# Side-chain swaps in a nanobody against a GNAT acetyltransferase

The target is a GNAT-family acetyltransferase from Cytobacillus. The site combines an exposed β-strand with a neighbouring helix and the side chains between them.

Target sequence: MEEIGQAIIYQETYIVIKDKVTVAAFTLLSKQSEWDKHIWGSDISSRSLYIHRLAIIPTYMKKGIGRSILTWIQDNEIDKEYLKLDCVSDNIKLNNFYKYNDFELVGVTDGHSKYQKSIKKN

Starting nanobody: QVQLVESGGGLVQAGGSLRLSCAASGRFFFTFAEGWFRQAPGKERDIVAAISWFTHRTYYADSVKGRFTISRDNAKNTVYLQMNSLKPEDTAVYYCNAILHQPDIFIIRKSWGQGTQVTVSS

The predicted pose of the binder on its target:
Amino acid sequence: MEEIGQAIIYQETYIVIKDKVTVAAFTLLSKQSEWDKHIWGSDISSRSLYIHRLAIIPTYMKKGIGRSILTWIQDNEIDKEYLKLDCVSDNIKLNNFYKYNDFELVGVTDGHSKYQKSIKKN
Amino acid sequence: QVQLVESGGGLVQAGGSLRLSCAASGRFFFTFAEGWFRQAPGKERDIVAAISWFTHRTYYADSVKGRFTISRDNAKNTVYLQMNSLKPEDTAVYYCNAILHQPDIFIIRKSWGQGTQVTVSS
């Protein structure tokens, strides 16, 4: 593993800026929160990266910001095998967004749709 | 675990110069760029200058072009901002942060250091 070029810092919240405006935020966890354990069950293997609180301001929806974030995460994660997240099951826009970005719906727990995606190694 | 520490601020008369330093402590990796930001009282935090890790390309806000120079010493894991021909409107707290993705969007950590105060008297 080459240390130069690694971008992802775990347990960190990120902000995304476009046109000098904060347009999105998200948090990356390398270990399950209590919420993740509730939603997914305990992950003994520790092979998953959990995406939390991904939010894009409404005027920047459908402008590729979400895809750029997901692509950045996938391109820069070198240790984890899966991306995992959940969203409220009745949020049509979010569920469609993850499906369009090749996440697999793997179940519903406590009113939340669970999505995962394999991270391809370079 | 990664901390960026700003230093080199101070009080200077208009027309003077200062050199700011941004030193990384802990295990810190560049993947894209580092930038200097500043925040004057009552104002938003704005980008001032940035330098790319691999290409050494630089960016400067219009208000500082020709007066400020950003550079990096890889051996010391330190980024510098040479500020010449300082004006009272350059008065602010200066911060550094990693810029993790460009050119269309910036992804930066929400966590900021304490910053270093620059005060330019007329």

Numbering is sequential along each chain, not by an antibody scheme. All structures and binding effects here are computed, not measured. Each design is compared with the best so far, the working design, and every swap is in the binder.

## Arg27Pro, Phe29Leu, Thr31Asp and Ile107Gly

In CDR1, Arg27 forms a salt bridge with target Glu3, Thr31 lies against target residues 5–7, and Phe29 has no steady partner. Ile107, in CDR3, nestles among target Tyr14, Val16, Phe26 and Trp72. The model predicts greatly impaired binding. No reliable pose emerges, perhaps because glycine empties a hydrophobic pocket, though any of the swaps could contribute.

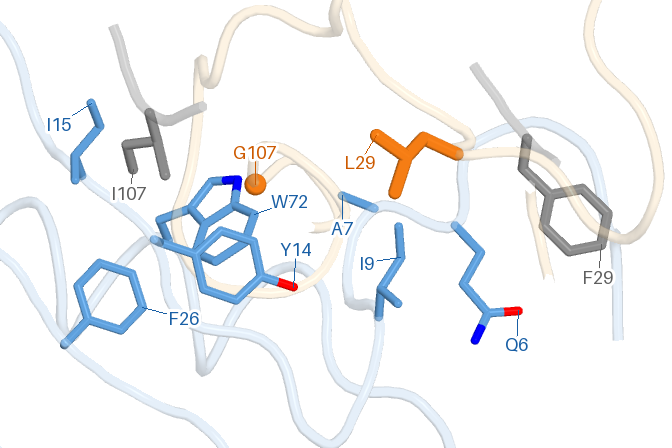
Phe29Leu and Ile107Gly laid onto the earlier pose near target Tyr14, Phe26 and Trp72, with old side chains gray, new ones orange and target residues blue. In every panel, a dashed line is a polar contact in that particular model; a bond that most other predictions lack is treated as absent in the text.

## Leu100Ser

Leu100, in CDR3, rests on target Tyr14 and Trp72. The swap is flagged for a large predicted affinity gain and enters the working design. Serine hydrogen-bonds to Trp72 and the pose shifts, bringing binder Phe29 onto target Ser30 and binder Phe30 onto target Leu28 and Leu49. The smaller side chain probably lets CDR1 settle in.

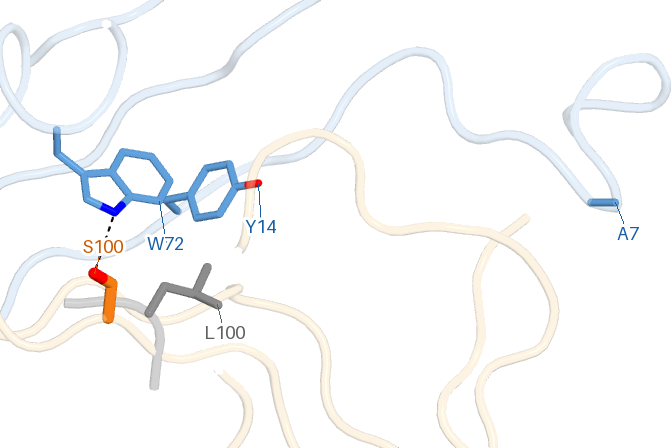
Leu100Ser with target Tyr14 and Trp72.

## Phe32Tyr, Phe106Ile, Ile108Trp and Arg109His

Phe32 touches target Asn76, and Arg109 pairs with target Glu12. Phe106 and Ile108 form backbone hydrogen bonds with target Ile17 and Ile15, as adjacent β-strands do. This variant is predicted to bind far worse. It has no dependable pose, and disturbed strand pairing is one possible cause.

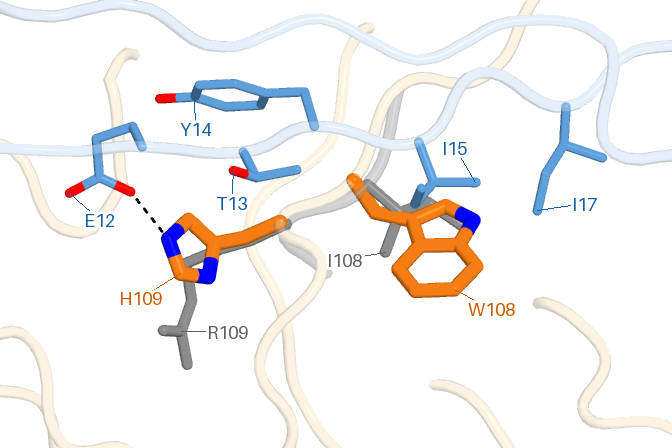
Ile108Trp and Arg109His along target Glu12 to Ile15.

## Ile107Val, Ile108Trp, Arg109Tyr and Lys110Leu

These consecutive residues supply the pocket contact, the bond to target Ile15, the Glu12 salt bridge and, at Lys110, a backbone bond to target Thr13. The variant is a much weaker predicted binder than the working design. It cannot be placed confidently, plausibly because so much of the pairing strand changes at once.

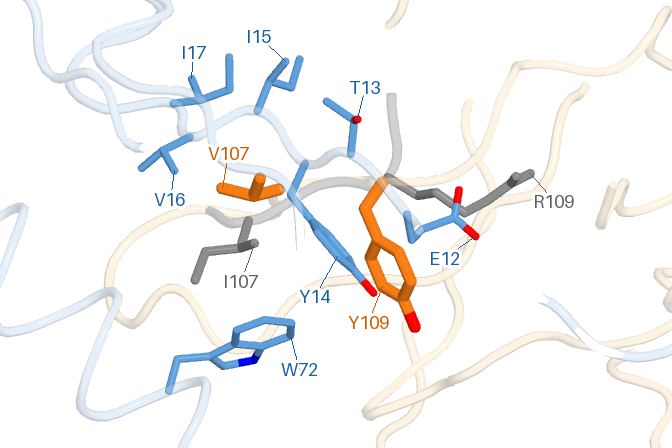
Ile107Val and Arg109Tyr laid onto the earlier pose near target Glu12, Tyr14 and Trp72.

## Phe32Tyr, Ser100Thr, Gln102Phe and Ile105Leu

Phe32 meets target Asn76, Ser100 and Gln102 meet target Trp72, and Ile105 lies on target Val16 and Lys18. With these swaps, binding is expected to fall. The conservative replacements keep their contacts while Phe102 finds no steady partner, making it a suspect, though not an isolated one.

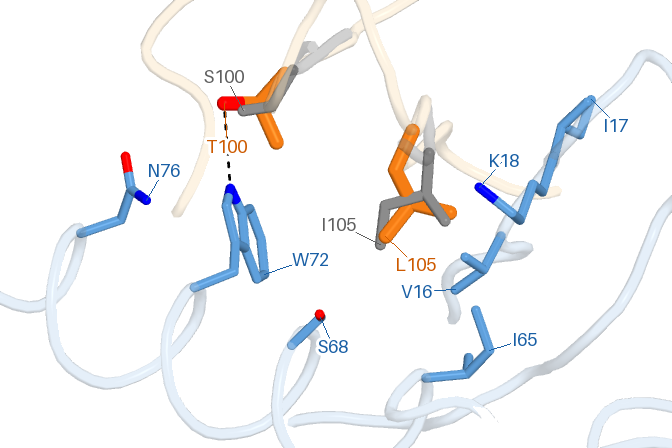
Ile105Leu and Ser100Thr with target Val16, Lys18 and Trp72.

## Phe30Asp, Thr31Ile, Phe32Ile and Gln102Phe

Phe30 sits among target Tyr14, Leu28, Leu49 and Glu77, while Thr31 has no steady contact. Phe32 and Gln102 touch target Asn76 and Trp72 respectively. The model returns impaired binding. The pose shifts: Asp30 moves to target Ile78, Ile31 grazes Asn76, and positions 32 and 102 disengage. Binder Phe28 gains contacts, but these apparently cannot compensate. A carboxylate is probably ill suited to the leucine patch.

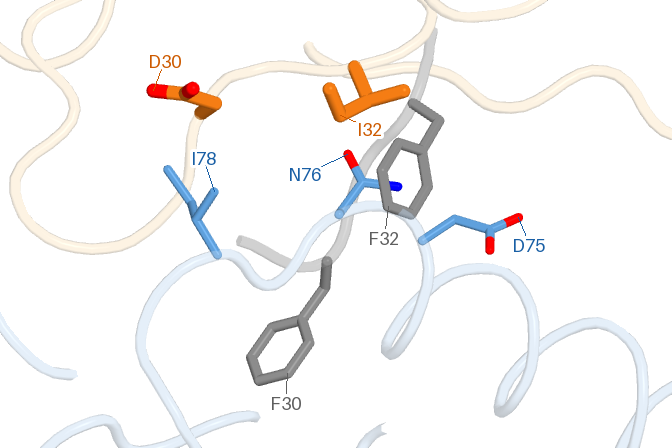
Phe30Asp and Phe32Ile near target Asn76 and Ile78, with the old binder laid onto the new pose.

## Gly26Phe, Asp104Arg, Ile105Trp and Ile108Trp

Gly26 grazes target Ala7, Asp104 pairs with target Lys18, Ile105 lies on target Val16 and Lys18, and Ile108 bonds to target Ile15. The prediction flags a large affinity loss. No trustworthy pose forms. Arginine may repel Lys18, and the new rings may crowd the interface.

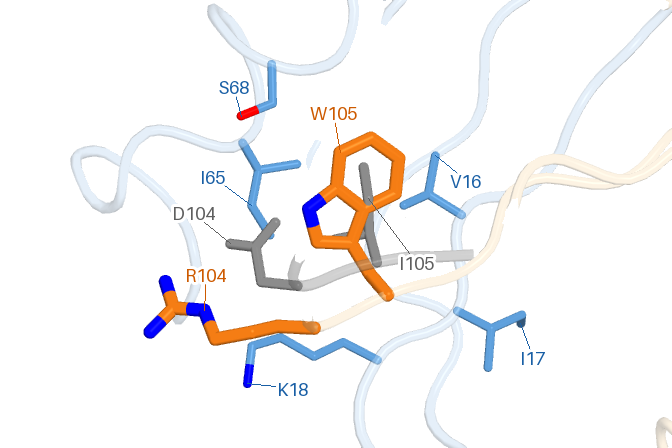
Ile105Trp and Asp104Arg near target Val16 and Lys18.

## Phe32Tyr, Trp53Arg, Ile99Ala and Phe106Leu

Phe32 touches target Asn76 and Phe106 bonds to the target Ile17 backbone. Trp53, in CDR2, and Ile99 have no steady partners. This variant is predicted to bind better and becomes the working design.

Leu106 keeps the backbone bond and also packs against Ile17. Tyr32 disengages, while Arg53 and Ala99 only brush the target. Binder Phe30 gains target Trp72, Ile73 and Asn76, although Ser100 loses its hydrogen bond and Ile105 leaves target Val16. Closer packing may explain the gain, but no single swap can be credited.

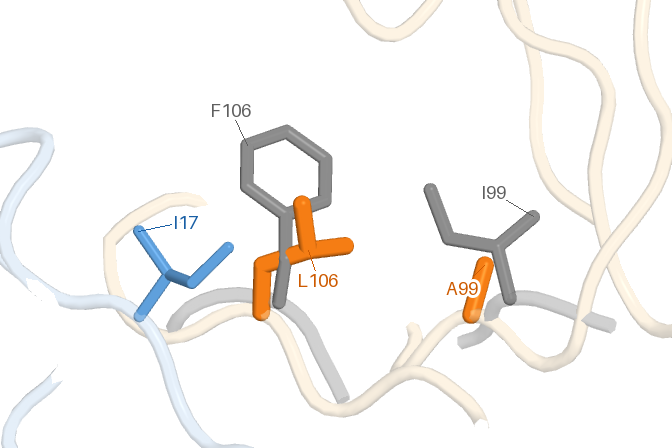
Phe106Leu and Ile99Ala, with target Ile17.

## Lys110Glu

Lys110 lies against target Thr13 and bonds to its backbone. The variant is a weaker predicted binder than the working design. Glutamate preserves both interactions, and binder Thr31 loses target Asn76. The local contacts do not explain the decline, though negative charge near target Glu12 might.

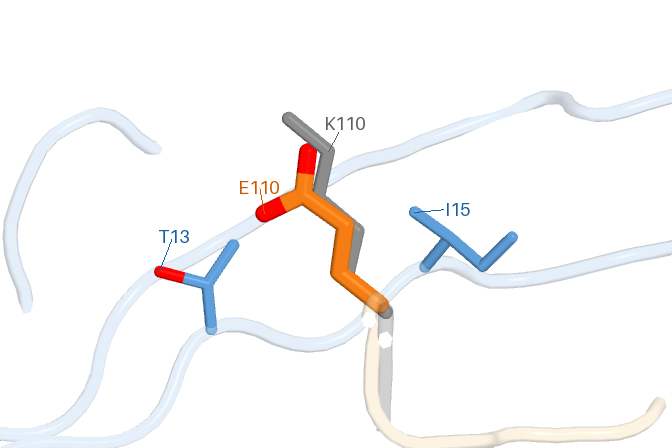
Lys110Glu with target Thr13 and Ile15.

## Gln102Phe

Gln102 now hydrogen-bonds to target Ser68. With phenylalanine here, modelled binding goes down. The ring reaches target Trp72 but cannot make that bond, and binder Phe30 loses target Trp72, Ile73 and Asn76. Minor gains elsewhere seem a poor trade for that hold on the helix.

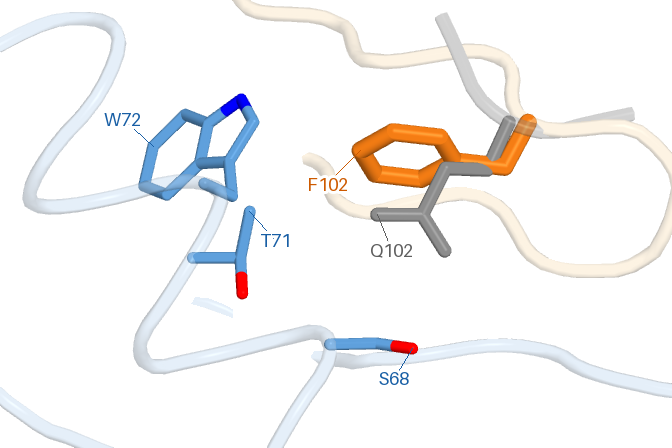
Gln102Phe with target Ser68, Thr71 and Trp72.

## Ser100Gln

Ser100 now only skims target Trp72. The model predicts impaired binding for this swap. Glutamine packs more fully on Trp72, but binder Phe29, Phe30 and Gln102 lose target Ser30, Ile73 and Ser68 respectively. As with leucine, bulk here appears to hold neighbouring residues off the surface.

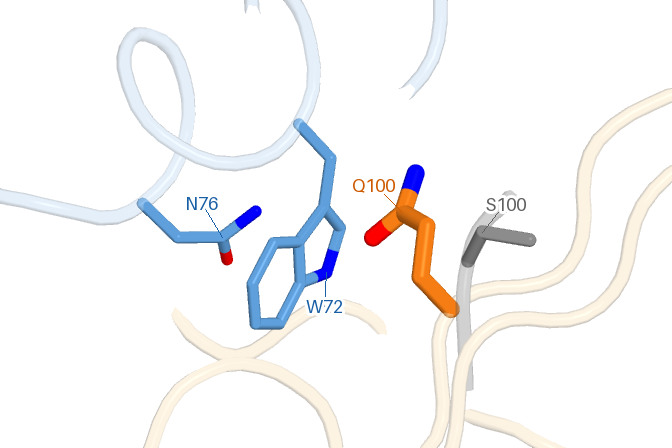
Ser100Gln with target Trp72 and Asn76.

## Phe30Ser, Asp104Gly, Ile108Val and Lys110Asp

Phe30 fills the hollow between the target's leucines and helix, and Asp104 pairs with target Lys18. Ile108 and Lys110 follow the target strand. The set is flagged for a predicted affinity loss. Val108 and Asp110 keep their contacts, but Ser30 has no steady partner, the salt bridge disappears and binder Thr31 leaves the helix. Losing the ring and the ion pair probably both matter.

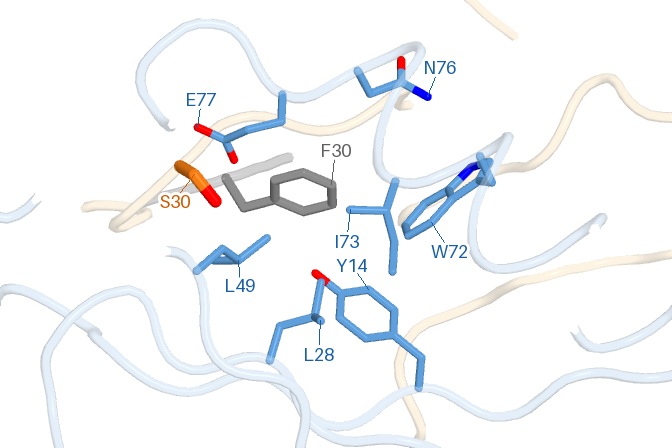
Phe30Ser among target Leu28, Leu49, Trp72 and Ile73.

## Ala99Ser, Ser100His, Asp104Glu and Arg109Ser

Ala99 and Ser100 skim target Trp72, while Asp104 and Arg109 form salt bridges with target Lys18 and Glu12. This variant is expected to bind far worse. Glu104 keeps its bridge, but Ser109 substitutes a hydrogen bond for its own. His100 presses on Trp72 as CDR1 loses helix contacts. Crowding and the missing charge are both plausible causes.

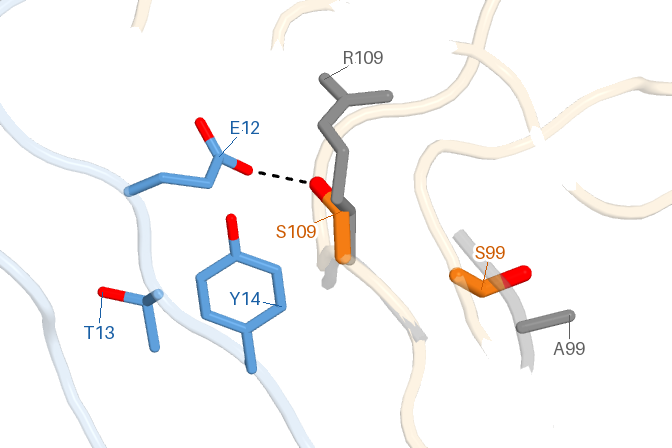
Arg109Ser and Ala99Ser, with target Glu12, Thr13 and Tyr14.

## Phe30Trp, Thr31Tyr, Ile105Asp and Ile107Met

Phe30 and Thr31 lie against the target helix, Ile105 touches target Lys18, Ile65 and Ser68, and Ile107 fills its pocket. The variant is a far weaker predicted binder than the working design. Its placement is unresolved. Larger rings and a charge on a packing surface could each spoil the fit.

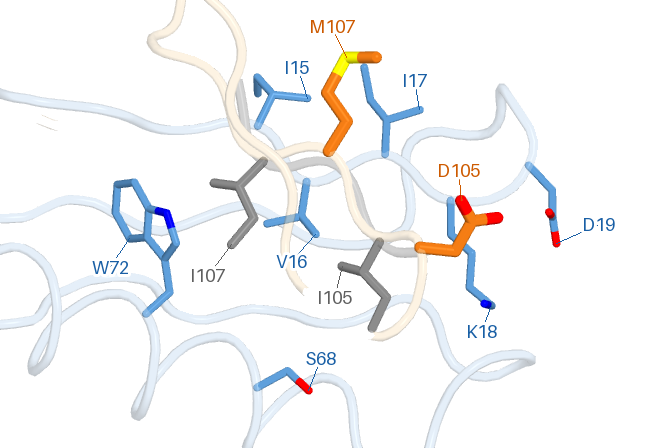
Ile107Met and Ile105Asp near target Val16, Lys18 and Trp72.

## Phe30Tyr, Arg53Leu, Phe54Met and Ile107Arg

Phe30 and Ile107 occupy their hydrophobic sites, Arg53 brushes target Asn76, and Phe54 covers target Asp75, Asn76 and Ile78. With these swaps, predicted binding falls steeply. No convincing pose remains. Burying arginine's charge is a likely cost, though it is not tested alone.

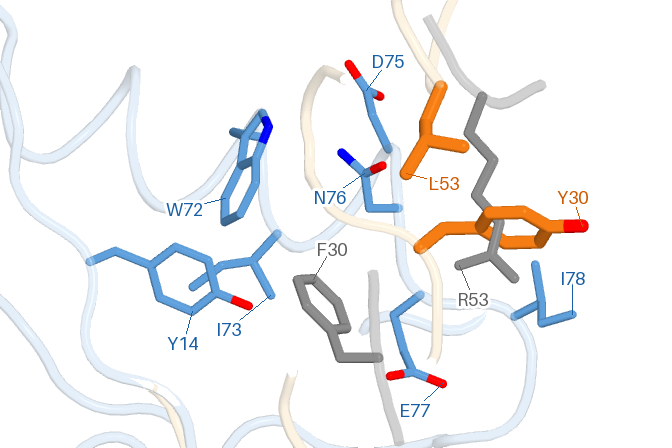
Phe30Tyr and Arg53Leu laid onto the earlier pose near target Trp72, Ile73 and Asn76.

## Arg53Leu, Ser100Lys, Asp104Gln and Leu106Met

Arg53 and Ser100 lightly touch target Asn76 and Trp72 respectively, Asp104 pairs with target Lys18, and Leu106 lies on target Ile17. The model returns impaired binding. Gln104 forfeits the salt bridge, and Met106 keeps only the backbone bond. Lys100 packs on Trp72 while binder Gln102 loses target Ser68, again suggesting crowding.

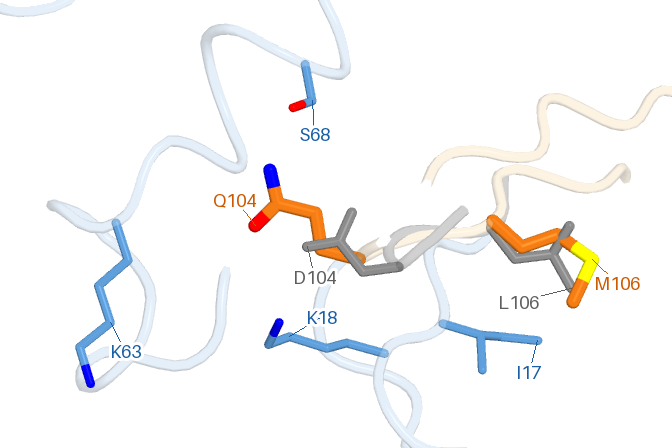
Leu106Met and Asp104Gln with target Ile17 and Lys18.

## What the predictions favor

The best design carries Leu100Ser together with Phe32Tyr, Trp53Arg, Ile99Ala and Phe106Leu. It is predicted to bind far better than the starting nanobody, with a confidently modelled interface.

Final sequence: QVQLVESGGGLVQAGGSLRLSCAASGRFFFTYAEGWFRQAPGKERDIVAAISRFTHRTYYADSVKGRFTISRDNAKNTVYLQMNSLKPEDTAVYYCNAASHQPDILIIRKSWGQGTQVTVSS

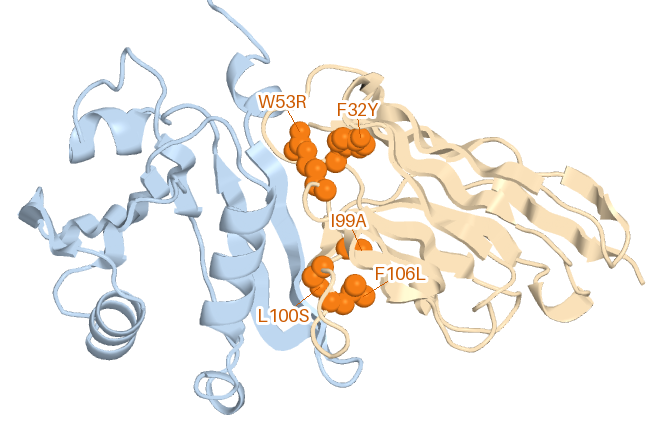
The final complex, with the target pale blue, the binder pale orange and changed side chains as orange spheres.

The predictions favor a CDR3 strand whose residues 106, 108 and 110 bond to the backbone of target Ile17, Ile15 and Thr13. Hydrophobic Ile107 fills the pocket of target Tyr14, Val16, Phe26, Ile69 and Trp72, with aliphatic Ile105 and Leu106 packing nearby. At either end, acidic residue 104 meets target Lys18 and basic residue 109 meets target Glu12.

Binder Phe29 and Phe30 cover the patch around target Leu28, and Phe30, Thr31 and Phe54 hold the helix near target Asn76. Position 100 appears to need a small side chain, and position 102 a polar one that reaches target Ser68.

Single swaps argue against bulk at 100, phenylalanine at 102 and glutamate at 110. Replacing Ile107 or Phe30, placing tryptophan at 108 and removing either salt bridge also accompany weaker predicted binding, although only in combination with other swaps.